# A helical minibinder against PilH

The starting design is a 70-residue minibinder that lays two helices against the bacterial protein PilH.

Target sequence: MAIQKILICDDSPTDLANLKNALDGTDCILVTAVNGEEVVQKAKSEKPDVIFLDIVMPGMDGYAACRALRDDPETKSIPVIFVSSKHQKADRVWAQMQGAKDLIAKPFEAKEITDKLSAL

Starting design: NEQREKIRRKLRSFRIMRREYREYVRKEFKKLRDEGAGEESYEELLEIRRQMLEHLENLRREILEMMRNQ

The predicted pose of the binder on its target:
């Protein structure tokens, strides 16, 4: 599968910038979202090939957003990879239950991000 | 009102998480027993269960704090 469009979601401007920088070496189109409602909406409108998604966000958190993406036929096939400071074993289990492909712990190195892209 | 709805949504999330965690742990213990797994596998699952219970307790405290501030 060729990855051409990546949707990244985090409510922290610093963490969004870190994700953008990690992906800067790719030729992919980057779409950004800053909350759970926005990532769900943009998944439909932009049809990204993969979503990198923070868990801890005000309002609709990343788990709820991932569940919403899985419940909608238009977005259920889009792989979701969490990028989060919540990365205990139970968080990984719950992420899997929500249909996420993987979970990357913050803080992360750029290689961790690009390795997950390669594994798709 | 809007605050009550937020509390109800959190309560619903708590109940779903509790149910899903309970079912996961039950299935994983059965799987380990059926496989004849060693002590290390059971200890790992017990640690996961401990973390799950901690998550539920944290969510419970959050809900109670929201109710107290209502």
């Amino acid at each position: 599968m060729a990855i051409q469009k990546i949707l990244i979601c985090d409510d922290s401007p610093t963490d969004l910038a870190n994700l953008k920088n990690a992906l800067d070496g790719t030729d992919c189109i980057l779409v950004t979202a800053v909350n759970g409602e926005e990532v769900v909406q943009k998944a439909k409108s932009e049809k990204p090939d993969v979503i990198f998604l923070d868990i801890v966000m005000p309002g609709m958190d990343g788990y709820a957003a991932c569940r919403a993406l899985r419940d909608d036929p238009e977005t259920k096939s889009i792989p979701v990879i969490f990028v989060s400071s919540k990365h205990q074993k139970a968080d990984r289990v719950w992420a899997q239950m929500q249909g996420a492909k993987d979970l990357i712990a913050k803080p992360f190195e750029a290689k961790e991000i690009t390795d997950k892209l390669s594994a798709l | 009102n809007e605050q009550r709805e937020k509390i109800r949504r959190k309560l619903r999330s708590f109940r779903i998480m509790r149910r899903e965690y309970r079912e996961y742990v039950r299935k994983e213990f059965k799987k380990l027993r059926d496989e004849g797994a060693g002590e290390e596998s059971y200890e790992e699952l017990l640690e996961i269960r401990r973390q799950m219970l901690e998550h539920l307790e944290n969510l419970r405290r959050e809900i109670l704090e929201m109710m107290r501030n209502q």

On the binder's first helix, Met17, Glu20 and Tyr21 gather around the target's Trp94, while Tyr24 rests on the target's Val93 and Met97. On the second helix, Glu44, Ile48, Gln51, Met52 and His55 lie along the stretch of PilH from Gln88 to Val93.

All structures and binding outcomes here are computed predictions, not measurements. Every substitution is in the binder, and each design is built from, and compared with, the best design so far.

## The Trp94 patch and its edges

Does Met17 to Ile make a tighter or a looser binder than the starting design?

Prediction: Looser. Ile17 still touches the target's Trp94, but the binder shifts. Its Glu20 and Tyr21 leave that ring and its Glu44 loses a salt bridge to the target's Lys89, while contacts form with the target's Ala90 and Met97. Isoleucine branches close to the backbone and may fit less easily than flexible methionine.

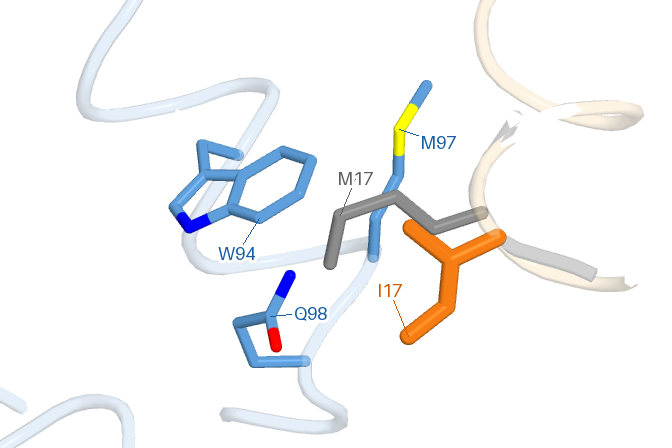
Met17 to Ile near the target's Trp94, Met97 and Gln98 (blue), with the old side chain gray, the new one orange and the old binder laid onto the new pose. Here and below, any dashes link polar atoms that lie close in one sampled model; only those that persist from model to model count as bonds in the text.

What verdict describes the effect on binding of Ser13 to Asp with Glu44 to Asn?

Prediction: Improvement. Ser13 has no lasting partner, whereas Asp13 forms a salt bridge with the target's Arg67. Asn44 trades the salt bridge to the target's Lys89 for a hydrogen bond. The new charge pair plausibly helps, though neither substitution is tested alone. Both carry forward.

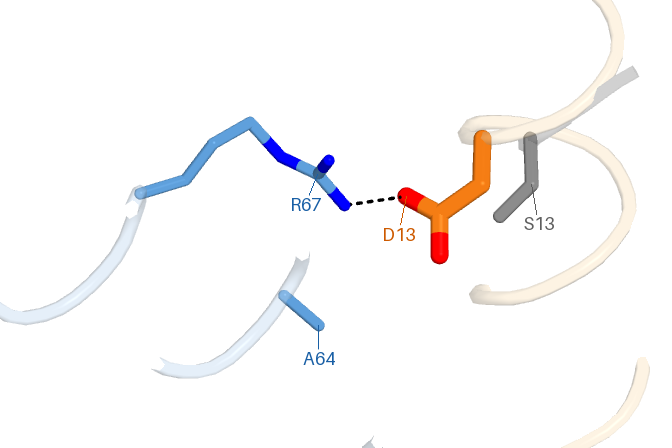
Ser13 to Asp beside the target's Ala64 and Arg67.

## The face along Gln88 to Met97 of PilH

Would Met52 to Asp with His55 to Gln disrupt binding?

Prediction: Yes, severely. In the best design so far, Met52 lies against the target's Val93, and His55 hydrogen-bonds to the target's Gln88 and Asp91. The variant cannot be placed reliably, so its contacts are unknown. Burying a charge against valine is probably costly, but either change could contribute.

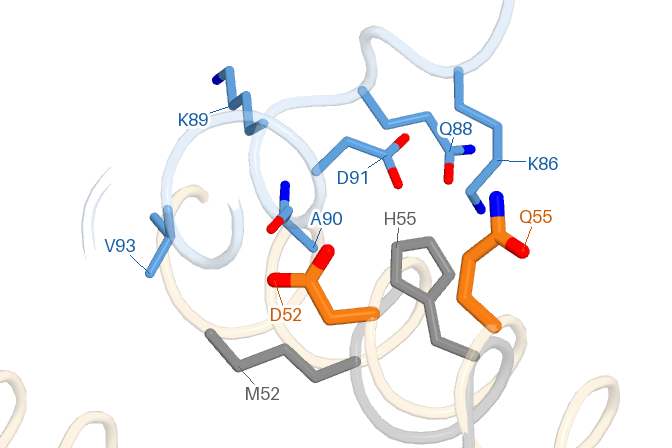
Met52 to Asp and His55 to Gln, overlaid on the earlier pose near the target's Gln88, Ala90, Asp91 and Val93.

Is there any binding penalty from Lys10 to Tyr with Glu20 to Leu?

Prediction: Yes, a large one. Beforehand, Lys10 hydrogen-bonds to the backbone of the target's Gly59, and Glu20 leans on the target's Trp94. No dependable arrangement emerges afterward. These sites may prefer polar side chains, though the two effects cannot be separated.

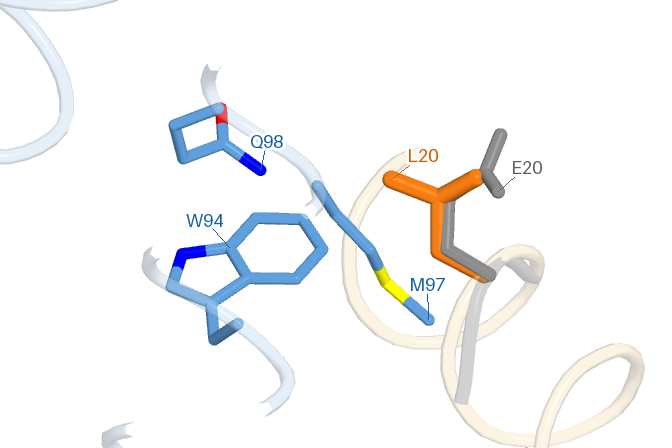
Glu20 to Leu, overlaid on the earlier pose near the target's Trp94, Met97 and Gln98.

Is binding tighter or looser with Tyr21 to Leu and Tyr24 to Asp?

Prediction: Far looser. The tyrosines cover the target's Val93, Trp94 and Met97, and the variant has no clear position on PilH. A smaller side chain and a charged one probably make poor cover for this hydrophobic patch.

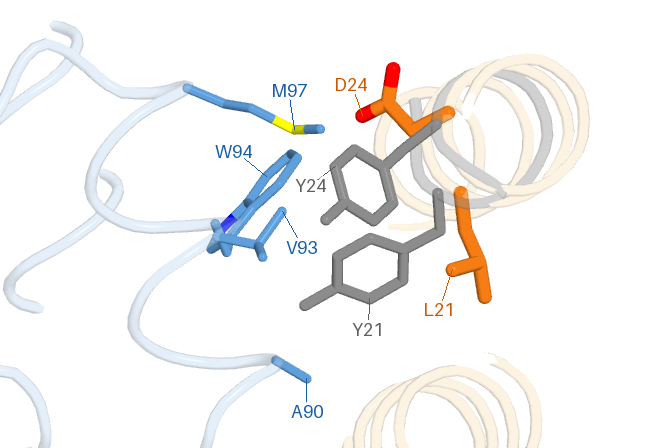
Tyr21 to Leu and Tyr24 to Asp, overlaid on the earlier pose near the target's Val93, Trp94 and Met97.

What follows for binding from Ile48 to Gln with Met52 to Tyr?

Prediction: Decline, and a steep one. Ile48 and Met52 sit against the target's Lys89 and Val93 respectively, but where their replacements sit is uncertain. Glutamine adds polarity and tyrosine adds rigid bulk, either of which could spoil a close nonpolar fit.

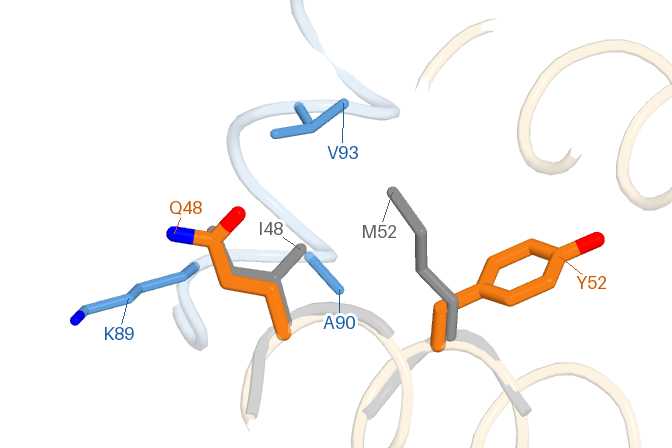
Ile48 to Gln and Met52 to Tyr, overlaid on the earlier pose near the target's Lys89, Ala90 and Val93.

## Around the target's Asp61, Tyr63 and Arg67

Would His55 to Tyr disrupt binding?

Prediction: No, it greatly enhances binding. His55 contacts the target's Gln88, Ala90 and Asp91. Tyr55 instead hydrogen-bonds to the target's Asp61 and nestles against its Tyr63 and Trp94. The binder's Ile16, Met17 and Met52 also find new partners, although some contacts elsewhere lapse. The longer aromatic side chain seems to tie two target helices together while its hydroxyl reaches an acidic loop residue. Tyr55 carries forward.

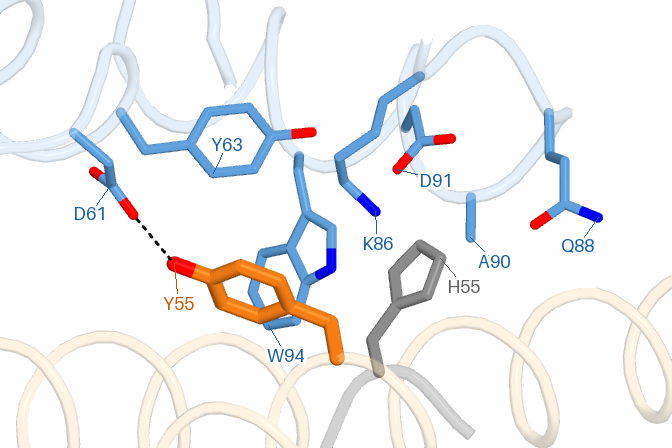
His55 to Tyr among the target's Asp61, Tyr63, Gln88, Asp91 and Trp94.

Does Asp13 to Phe with Tyr24 to Phe bring any binding penalty?

Prediction: None; it is a bonus. Position 13 gives up its salt bridge and spreads a ring across the target's Tyr63, Ala64 and Arg67, while the binder's Glu20 takes over the pairing with Arg67. Phe24 keeps tyrosine's contacts with the target's Val93 and Met97. Broader packing may explain the gain, but neither substitution is isolated. Both carry forward.

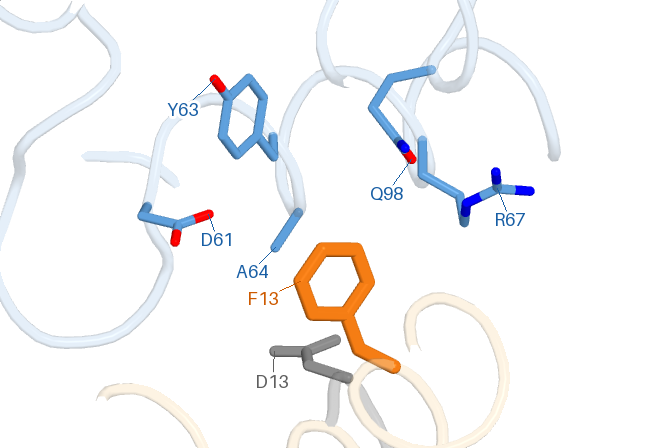
Asp13 to Phe beside the target's Tyr63, Ala64 and Arg67.

Relative to the best design so far, is Arg9 to Lys with Tyr55 to Phe tighter or looser?

Prediction: Much looser. Arg9 only grazes the target's Glu37 and Met60, and Lys9 makes no consistent contact. Phe55 stays against the target's Tyr63 and Trp94 but lacks the hydroxyl that bonds to its Asp61. That lost bond is the likelier cause, though Lys9 may share the blame.

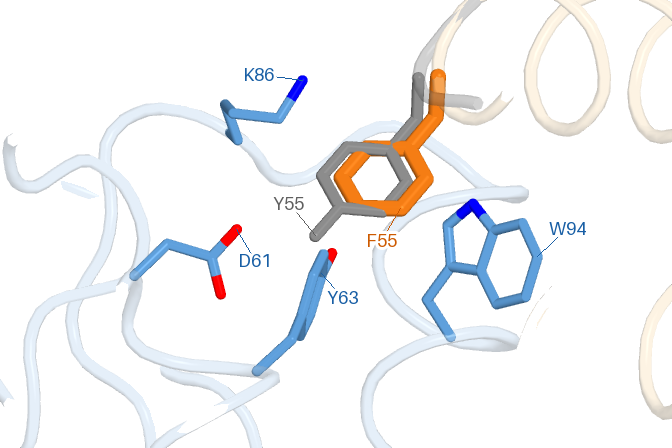
Tyr55 to Phe near the target's Asp61, Tyr63 and Trp94.

Which word sums up the effect of Phe13 to Lys on binding?

Prediction: Decline, by a wide margin. The ring covering the target's Tyr63, Ala64 and Arg67 is gone, and no trustworthy placement results. Lysine's positive charge may be repelled by that arginine, which would fit the salt bridge that aspartate forms from the same position.

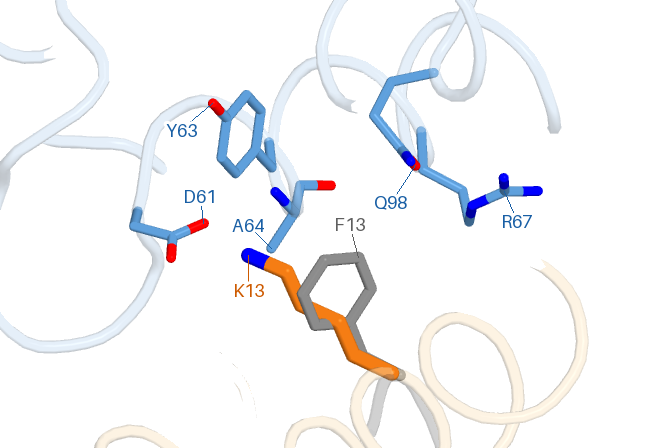
Phe13 to Lys, overlaid on the earlier pose near the target's Tyr63, Ala64 and Arg67.

Would Glu20 to Gln disrupt binding?

Prediction: No, binding looks undisturbed. Gln20 loses the salt bridge to the target's Arg67, but keeps contact with its Met97 and Gln98 and adds a hydrogen bond to the Met97 backbone. Hydrogen bonding apparently serves here as well as charge does. With no clear gain, Glu20 stays.

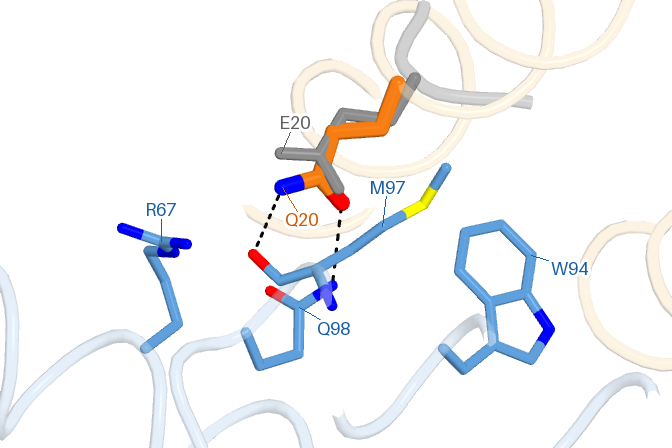
Glu20 to Gln among the target's Arg67, Met97 and Gln98.

## Between the target's Tyr63 and Trp94

Is there any binding penalty from Lys10 to Leu with Met17 to Tyr?

Prediction: Yes, a heavy one. Leu10 cannot keep lysine's hydrogen bond to the target's Gly59. Tyr17 remains on the target's Tyr63 and Trp94 and bonds to its Ala64 backbone, but leaves its Gln98. The binder's Phe13 and Glu20 also lose contacts, which suggests crowding by the new ring, although both substitutions may matter.

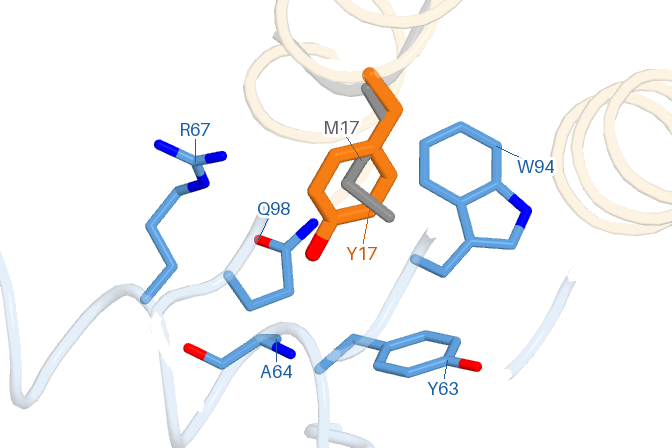
Met17 to Tyr near the target's Tyr63, Ala64, Trp94 and Gln98.

Does Met17 to His give a tighter or a looser binder?

Prediction: Far looser. His17 keeps the target's Trp94 and hydrogen-bonds to its Gln98, but no longer reaches its Tyr63. The binder's Ile16 and Glu20 lose contacts too. Taken with isoleucine and tyrosine, this suggests that the site suits a flexible, unbranched, nonpolar chain.

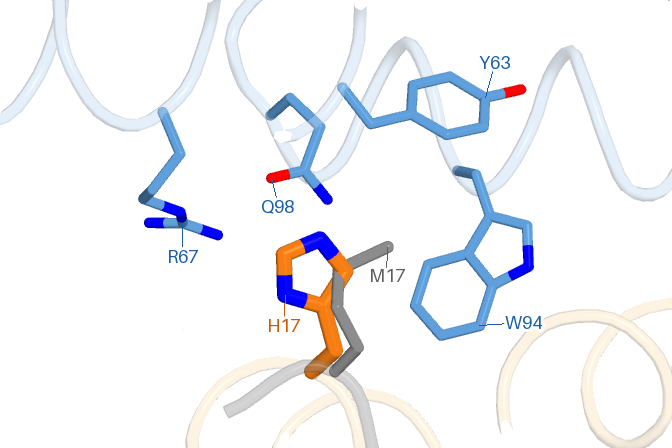
Met17 to His near the target's Tyr63, Trp94 and Gln98.

What is the binding consequence of Phe13 to Tyr?

Prediction: Decline, and a large one. The binder adopts a different pose, with Tyr13 leaving the target's Tyr63, Ala64 and Arg67 for the target's Ile55, Val56, Lys86 and Asp91. The original site may not accommodate the added hydroxyl, though the contacts do not show why.

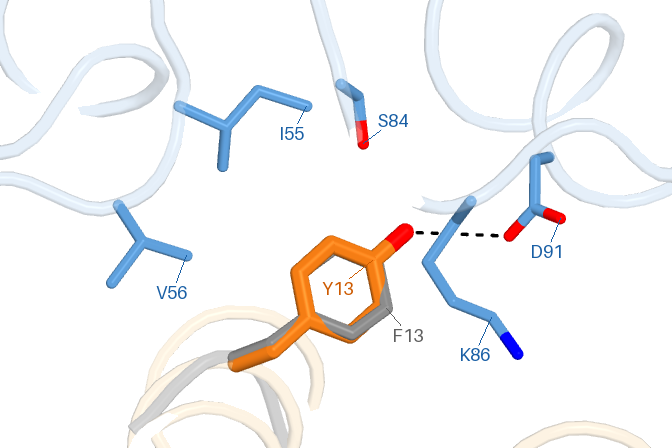
Phe13 to Tyr near the target's Ile55, Val56, Lys86 and Asp91, with the old binder laid onto the new pose.

## The flanks of the hydrophobic core

Would Leu56 to Asn disrupt binding?

Prediction: Yes, badly. Leu56 presses against the target's Trp94, which Asn56 merely brushes. The binder's Tyr21 regains that ring, but its Ile16, Glu20 and Met52 lose contacts. A polar amide is probably a poor replacement for leucine beside tryptophan's broad nonpolar surface.

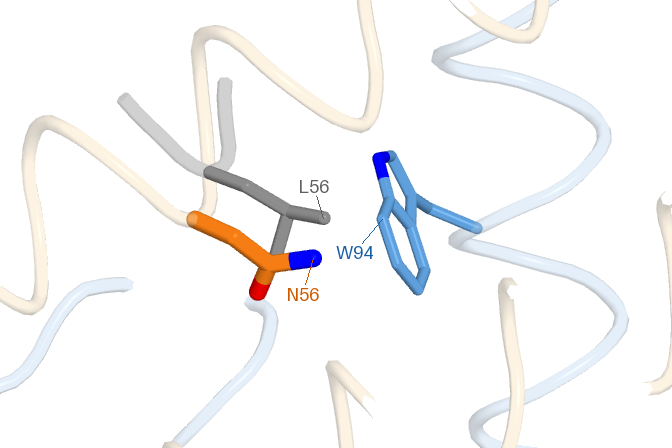
Leu56 to Asn beside the target's Trp94.

Does binding pay a penalty for Ile16 to Ser with Ile48 to Val?

Prediction: Yes, a large penalty. Ser16 loses isoleucine's contact with the target's Arg67, and Val48 meets the target's Val93 instead of its Lys89 and Ala90. The hydrogen bond from the binder's Asn44 to that lysine also disappears. The smaller side chains may leave the interface less well filled.

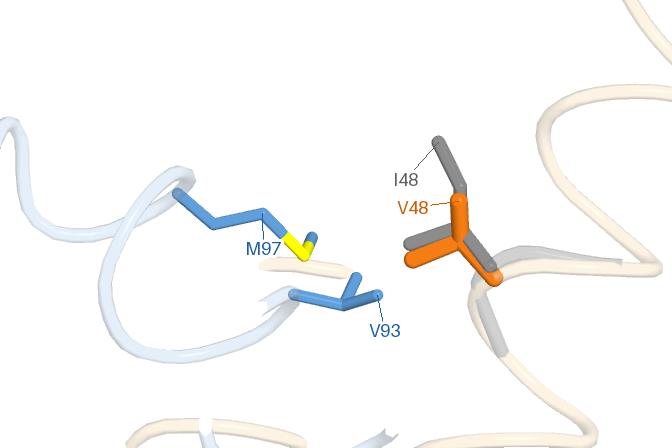
Ile48 to Val near the target's Val93 and Met97, with the old binder laid onto the new pose.

Is a design with Ile16 to Val and Glu20 to Gln tighter or looser than the best design so far?

Prediction: Neither; computed affinity is about the same. Both positions let go of the target's Arg67, while Gln20 again hydrogen-bonds to the target's Met97 backbone and Gln98. The Ile16 contact thus seems dispensable, hinting that the previous penalty comes from Val48 or from serine's polarity and weak helix preference. Neither substitution is kept.

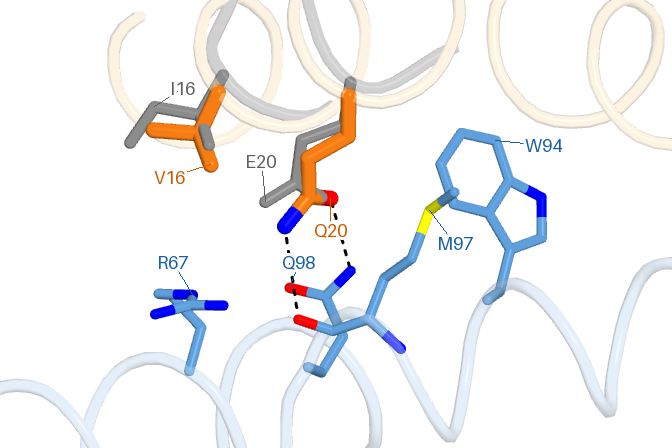
Ile16 to Val and Glu20 to Gln near the target's Arg67, Met97 and Gln98.

## The whole interface

The best design overall combines Ser13 to Phe, Tyr24 to Phe, Glu44 to Asn and His55 to Tyr. It is predicted to bind far better than the starting design, and its interface is modelled with confidence.

Final design: NEQREKIRRKLRFFRIMRREYREFVRKEFKKLRDEGAGEESYENLLEIRRQMLEYLENLRREILEMMRNQ

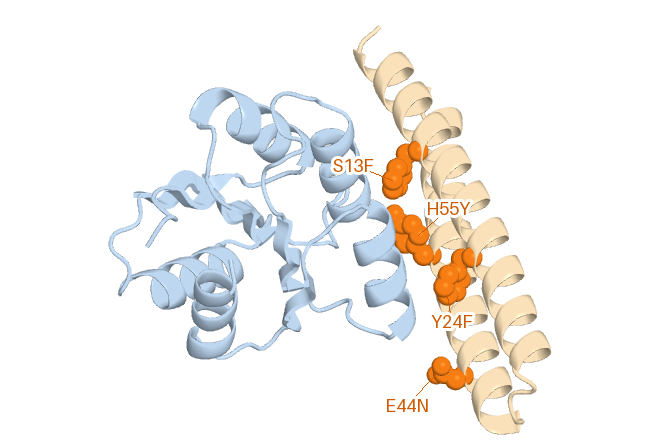
The final complex, with PilH pale blue, the binder pale orange and the side chains that differ from the start as orange spheres.

The predictions favor a hydrophobic core over the target's Tyr63, Val93, Trp94 and Met97. In the binder, the clearest support is for Tyr55, which adds a hydrogen bond to the target's Asp61, for flexible Met17 and nonpolar Leu56 against the target's Trp94, and for Phe13 across the target's Tyr63, Ala64 and Arg67. Paired substitutions suggest, less firmly, keeping an aromatic ring at binder position 24 and the nonpolar Ile48 and Met52.

Around that core, the predictions favor hydrogen-bonding side chains on the binder: Glu or Gln at position 20, and possibly Lys10 reaching the target's Gly59. They disfavor lysine or tyrosine at position 13, branched or ring-shaped side chains at 17, a polar amide at 56 and, probably, removing the Tyr55 hydroxyl or placing acids against the hydrophobic patch.